Client: The target is a DUF2551 domain-containing protein from Methanocella.

Target sequence: MDFVVNEITKRLYEYLATDVHGIRRVVLQAFVKMKSLTADTLHRMLRERGFCITLKQVTAMLGVIHSKLGILHAHKNSYDSRYEYSLKEKYEGIVRKALASI

Starting minibinder: MEEEIEEWLIELREEFEEFFSQFDNFLYQMAFDGGFSDEIIEKLFQLVGKFREKFDELMEELEEL

Here is the predicted structure of the unmutated complex.
Amino acid sequence: MDFVVNEITKRLYEYLATDVHGIRRVVLQAFVKMKSLTADTLHRMLRERGFCITLKQVTAMLGVIHSKLGILHAHKNSYDSRYEYSLKEKYEGIVRKALASI
Amino acid sequence: MEEEIEEWLIELREEFEEFFSQFDNFLYQMAFDGGFSDEIIEKLFQLVGKFREKFDELMEELEEL
């Protein structure tokens, strides 16, 4: 019985279904392609693609993905470092499948 | 049999999913209000994220019973 997998799949599709500006799709695609991201790195990537978004908004977005979807690991390498986020390997396939279905 | 446990687990998960949604919305509003620093918002989201991780681990263990 895969309650957690089914719930994560449901939340992921709902998260992408409300993606009016395409930013959520770009963020998840970045996680599929990158081993880890910080808020600063993701913010730079999003700004380069023309999204008008602040670092605080990116930080909140990463927090929501981490807490709401439950698909990320978050880790600090040192006391002063920012959190590094990476996609949990067991959910990578589900994320790829969801991105392909858009 | 296991039907009663499955229903209870579904209801429990639905309540916690609502909690996670409400908490995330609150923290998102705090981020936009500008009342907290980016570092504080990140730490608060990390707390909720750690709770989510533990909750999902527990649910996986219960599903294997």

Consultant: Every structure and binding outcome here is computed, not measured.

Client: What does E63Q do in the binder's second helix?

Consultant: Predicted affinity is essentially unchanged. The mutation removes a negative charge, but neither version docks convincingly, so the start remains the running best.

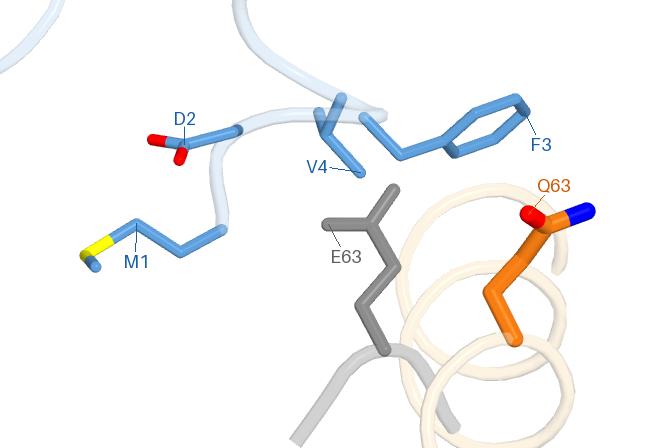
Binder E63Q near target Met1, Asp2, Phe3 and Val4, with the old side chain gray, the new one orange and target residues blue. Dashes in these pictures mark polar contacts in a single prediction; the text goes by what most predictions agree on, which may be fewer bonds.

Client: And D38H, in the same helix?

Consultant: Predicted affinity decreases, and we keep Asp38. An imidazole replaces the carboxylate, but with no reliable binding arrangement, contacts cannot explain the result.

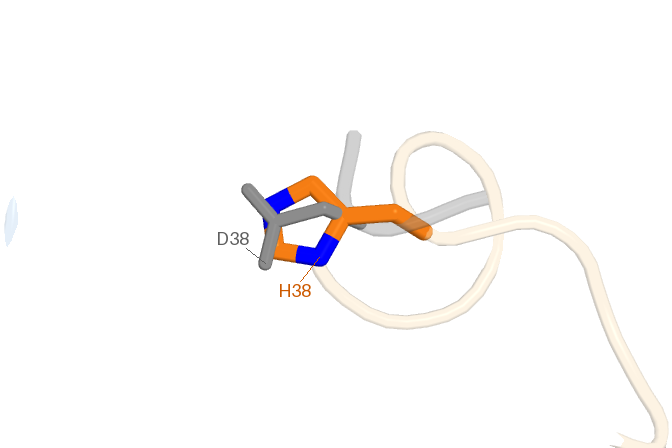
D38H, with the old binder overlaid on the new pose and no target residue close enough to draw.

Client: What about A31Y in the first helix with R52D in the second?

Consultant: Predicted affinity is lower, so both are dropped. One adds bulk and the other reverses a charge; docking remains too uncertain to blame either.

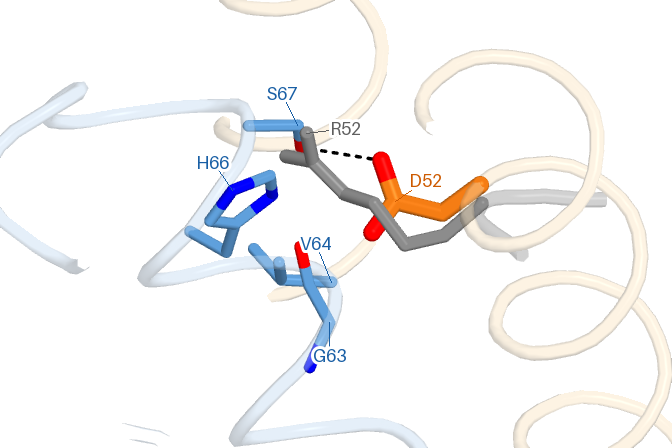
R52D near target Gly63, Val64, His66 and Ser67, with the old binder overlaid on the new pose.

Client: Suppose each helix gets a tyrosine, through E17Y and F45Y?

Consultant: The pair lowers predicted affinity. Again there is no trustworthy complex to interpret, and the start stays the running best.

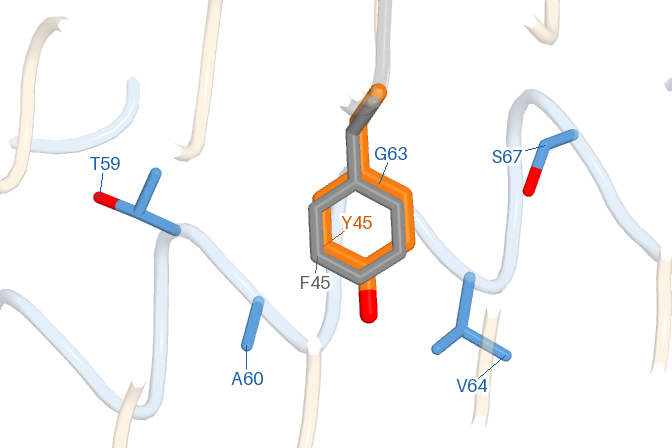
F45Y near target Thr59, Ala60, Gly63, Val64 and Ser67.

Client: How does F20I fare, in the first helix?

Consultant: Predicted affinity is far higher, making this the running best. The binder now docks in a well-defined way, with its Ile20 against target Ser67. Perhaps the smaller, branched side chain lets the helices settle onto the target where the ring did not.

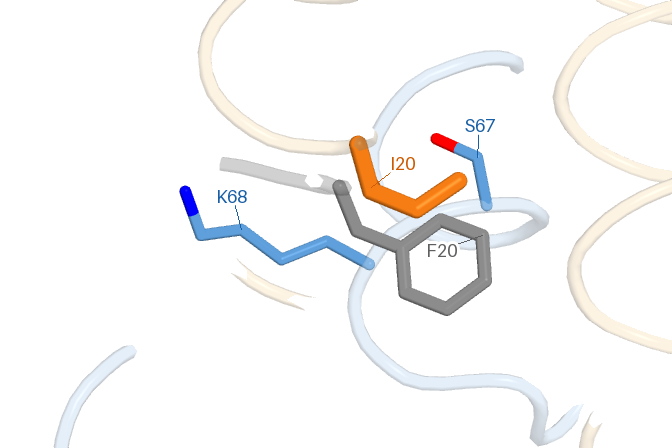
F20I beside target Ser67 and Lys68.

Client: What happens with D56Q, in the second helix?

Consultant: Predicted affinity decreases. Binder Asp56 only grazed target Val4, whereas Gln56 hydrogen-bonds to the target's Gly70 backbone, and binder Gln46 gains contacts with target His66 and Tyr85. Those gains don't explain the decline, though the lost negative charge may matter. Asp56 stays.

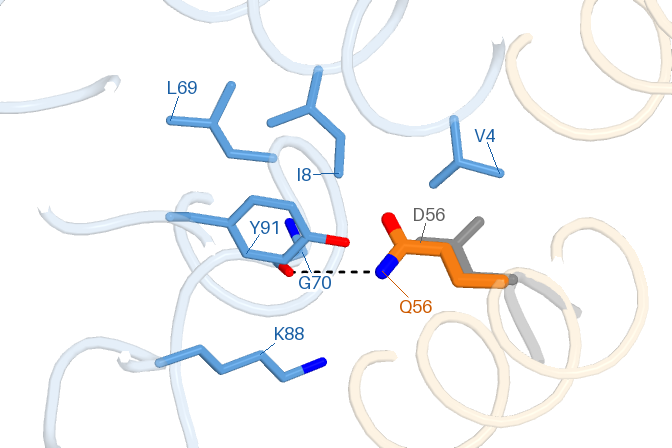
D56Q among target Val4, Ile8, Leu69, Gly70, Lys88 and Tyr91.

Client: Then D24E in the first helix, plus F45L?

Consultant: Predicted affinity is much lower, and both are discarded. Binder Asp24 touched target Val64 and hydrogen-bonded to Ser67, while binder Phe45 covered target Ala60, Gly63 and Val64. With a longer acid and no ring, docking becomes uncertain. Either mutation could be responsible.

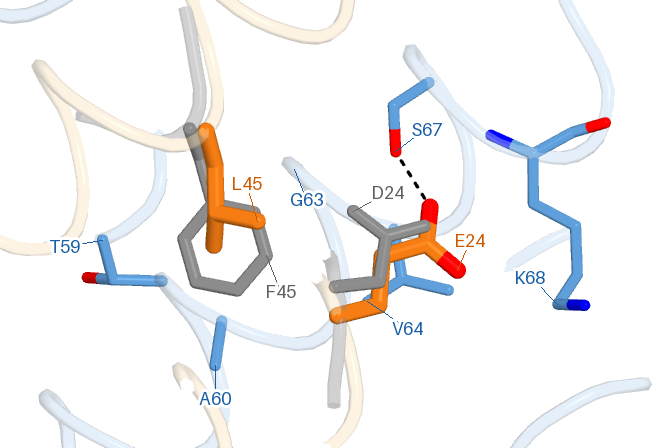
F45L and D24E near target Thr59, Ala60, Gly63, Val64, Ser67 and Lys68.

Client: And F45H on its own?

Consultant: Predicted affinity decreases sharply, so Phe45 stays. The binder no longer has a clear placement. The target's Ala60, Gly63 and Val64 form a nonpolar patch, which probably suits a smaller, polar ring poorly.

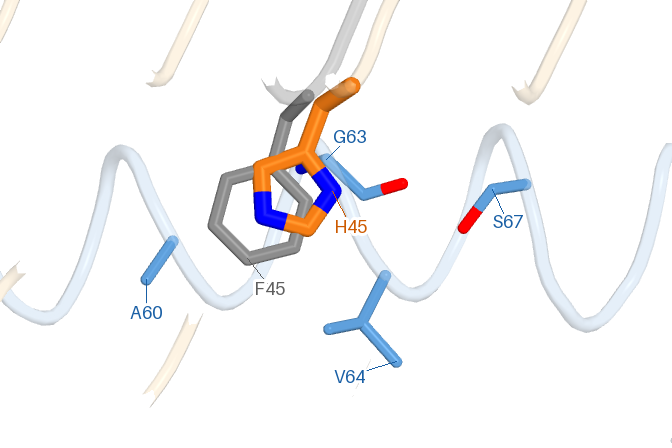
F45H facing target Ala60, Gly63, Val64 and Ser67.

Client: What about D24F together with E53Y in the second helix?

Consultant: They make predicted affinity far lower and are not kept. Binder Asp24 and Glu53 hydrogen-bonded to target Ser67 and His66, respectively. Replacing both acids with bulky rings leaves no dependable docking, though their separate effects are unknown.

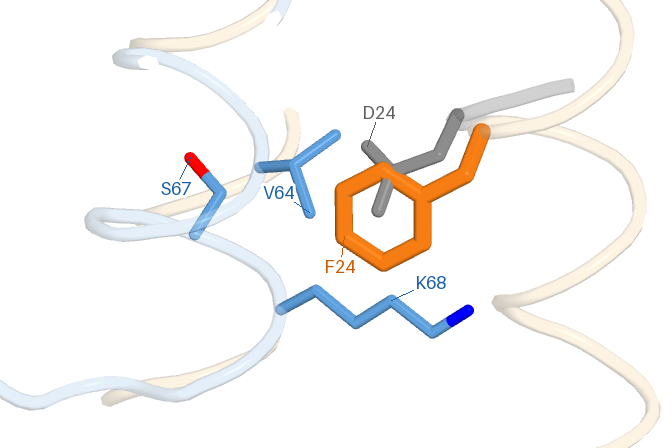
D24F near target Val64, Ser67 and Lys68.

Client: How about G49I, midway along the second helix?

Consultant: There is a large decrease in predicted affinity. Binder Gly49 just brushed target His66 and Ser67, and with isoleucine the defined complex is lost. Glycine stays; having no side chain probably lets the helices approach closely.

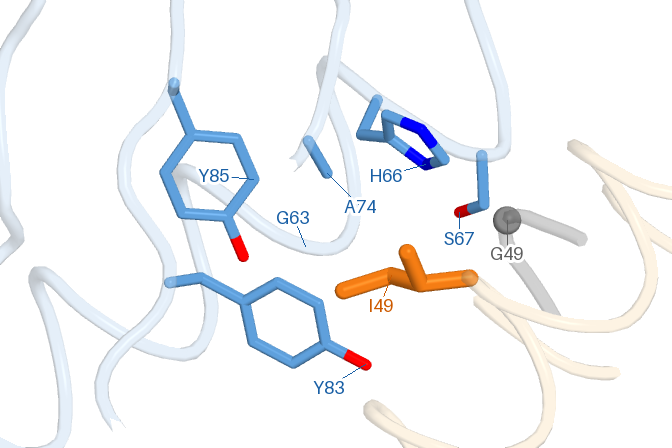
G49I among target Gly63, His66, Ser67, Ala74, Tyr83 and Tyr85.

Client: What if F45L is paired with D38S?

Consultant: Predicted affinity is far lower, and the running best is unchanged. Binder Asp38 touched target Leu55, Lys56 and Thr59, hydrogen-bonded to Thr59 and formed a salt bridge with Arg82. Serine cannot supply that charge, and leucine offers less surface than Phe45. Docking becomes unreliable, possibly from both losses.

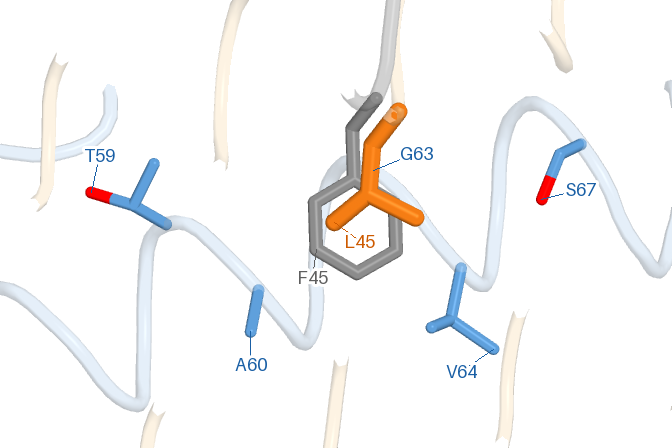
F45L near target Thr59, Ala60, Gly63, Val64 and Ser67.

Client: What comes of K50F and E60P, both in the second helix?

Consultant: Predicted affinity increases, and the pair enters the running best. Neither Lys50 nor Phe50 makes a lasting target contact. Binder Pro60 still touches target Val4 but loses the glutamate's salt bridge to Lys90. Elsewhere, hydrogen bonds appear from the binder's Ala31 backbone to target Lys56, and from binder Lys43 to target Tyr79. Proline can bend a helix, so a subtle repositioning may help, but neither mutation can take sole credit.

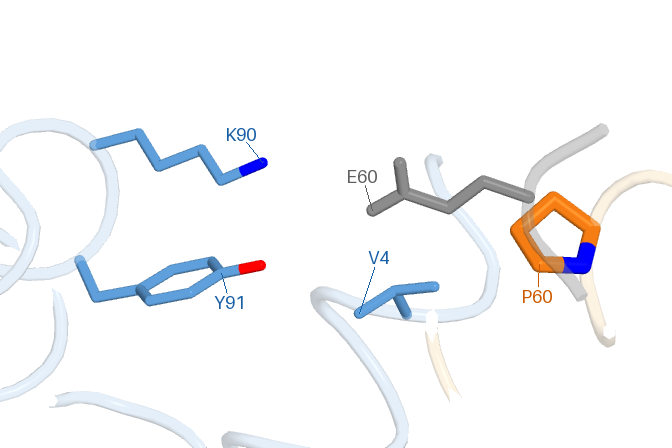
E60P near target Val4, Lys90 and Tyr91.

Client: And F36W, in the connecting loop, with F45W?

Consultant: Predicted affinity holds about level, so neither is adopted this round. Binder Trp45 covers the same patch as Phe45, while Trp36 loses the backbone hydrogen bond to target Lys56. Binder Asp38 trades its Thr59 hydrogen bond and Leu55 contact for a salt bridge to that lysine. Gains and losses may cancel.

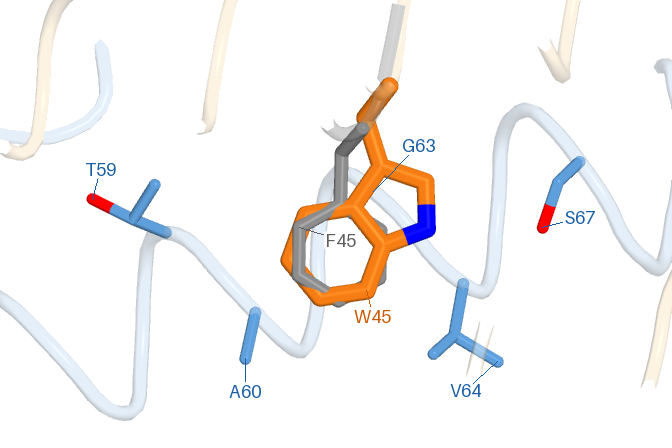
F45W against target Thr59, Ala60, Gly63, Val64 and Ser67.

Client: What about F45W with its neighbor's mutation, Q46V?

Consultant: Predicted affinity increases greatly, and both join the running best. Binder Trp45 again lies over target Ala60, Gly63 and Val64. Binder Gln46 touched target Tyr83 and hydrogen-bonded to Tyr85; Val46 instead nestles against both rings and Ala74, on the target's strands. Binder Phe32, Phe50 and Glu53 also gain contacts with target Ala60, His66 and Lys88, respectively. A compact nonpolar residue seems to suit the tyrosines, although Q46V is not tested alone.

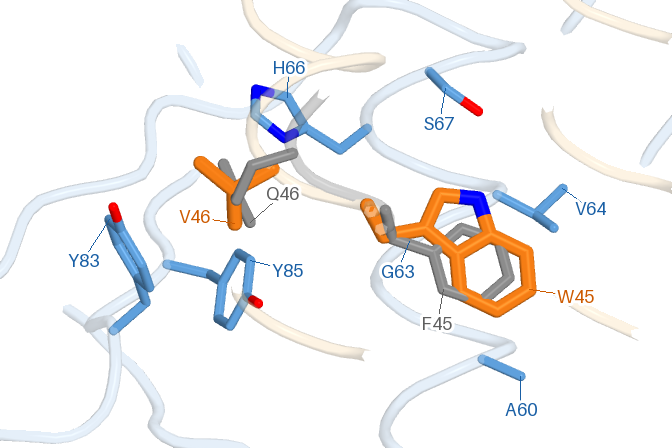
F45W and Q46V with target Ala60, Gly63, Val64, His66, Ser67, Tyr83 and Tyr85.

Client: Does E17G in the first helix matter?

Consultant: Predicted affinity barely moves, and Glu17 stays. It only skimmed target Arg11, and glycine makes no steady contact, suggesting this position contributes little to the interface.

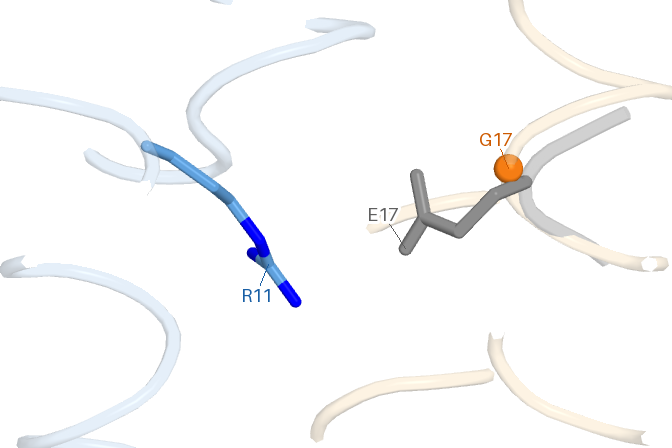
E17G near target Arg11.

Client: And D24N?

Consultant: It leaves predicted affinity about the same, so Asp24 is retained. Binder Asn24 preserves the hydrogen bond to target Ser67 and also touches Lys68. A short polar side chain appears sufficient, even without a charge.

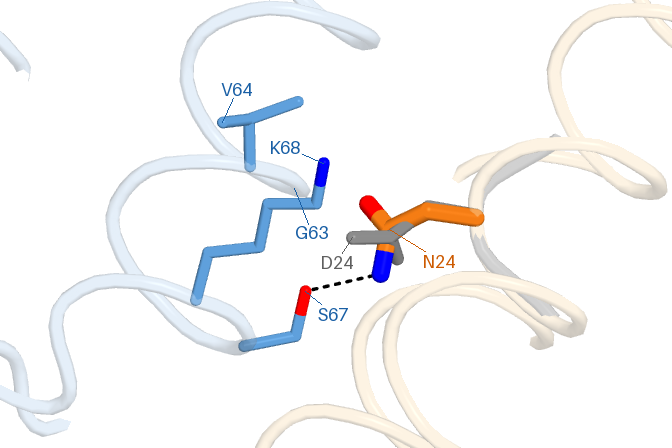
D24N near target Gly63, Val64, Ser67 and Lys68.

Client: What does D24A do?

Consultant: Predicted affinity is lower, and the mutation is dropped. Binder Ala24 cannot make the side-chain hydrogen bond to target Ser67 and scarcely reaches Lys68. Farther away, binder Phe32 leaves target Ala60, and binder Asp38 loses its hydrogen bond to target Thr59. The Ser67 bond may help hold the binder in register.

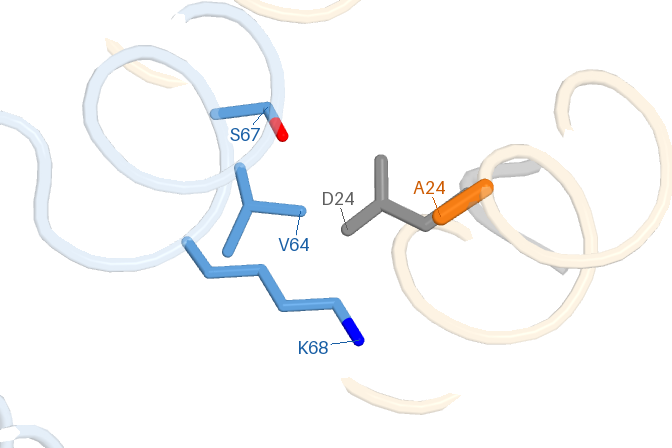
D24A near target Val64, Ser67 and Lys68.

Client: And D24L with E39D, early in the second helix?

Consultant: Predicted affinity decreases steeply, so neither is kept. Binder Leu24 rests against target Lys68 but gives up the Ser67 hydrogen bond, while the shorter Asp39 loses Glu39's contact with target Arg82. Binder Ala31 and Phe36 also lose contacts with target Lys56. The two mutations cannot be separated here.

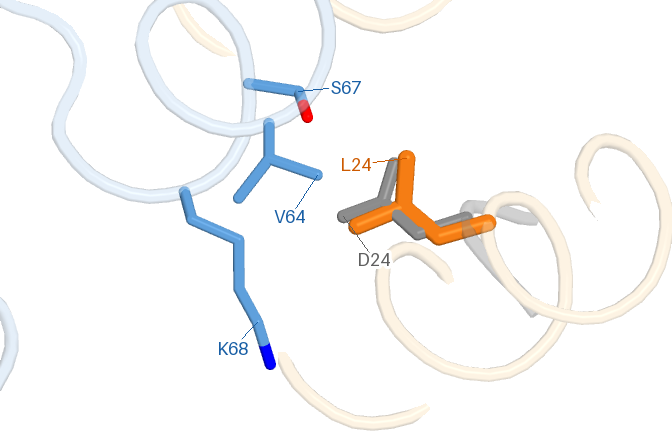
D24L near target Val64, Ser67 and Lys68.

Client: Which design is best overall?

Consultant: The one carrying F20I, F45W, Q46V, K50F and E60P. It docks with confidence, and its predicted affinity is far higher than the start's.

Final sequence: MEEEIEEWLIELREEFEEFISQFDNFLYQMAFDGGFSDEIIEKLWVLVGFFREKFDELMPELEEL

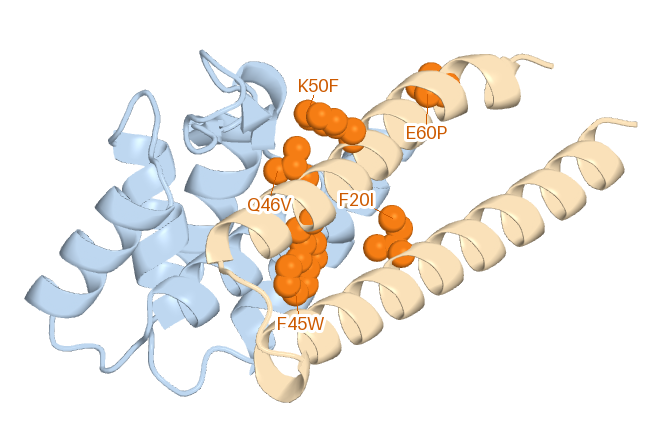
The final complex, with the target pale blue, the binder pale orange and side chains that differ from the start as orange spheres.

Client: So what does this target want from a binder?

Consultant: The predictions favor a nonpolar center. Binder position 45 suits a large hydrophobic ring, tryptophan or phenylalanine, over target Ala60, Gly63 and Val64, with binder Tyr28 and Phe32 alongside. Valine fits at 46 against target Tyr83 and Tyr85, and isoleucine is preferred to phenylalanine at 20. Gly49 appears to leave room for close approach.

Polar contacts surround that center. Binder position 24 favors aspartate or asparagine, bonding to target Ser67. In the model, binder Asp38 and Glu42 pair with target Arg82, binder Glu53 with target His66 and Lys88, and binder Asp56 with target Arg11.

The predictions argue against bulk at 49, histidine at 45, glutamine at 56 and nonpolar residues at 24. Leucine at 45 also looks unfavorable, though it appears only alongside other mutations.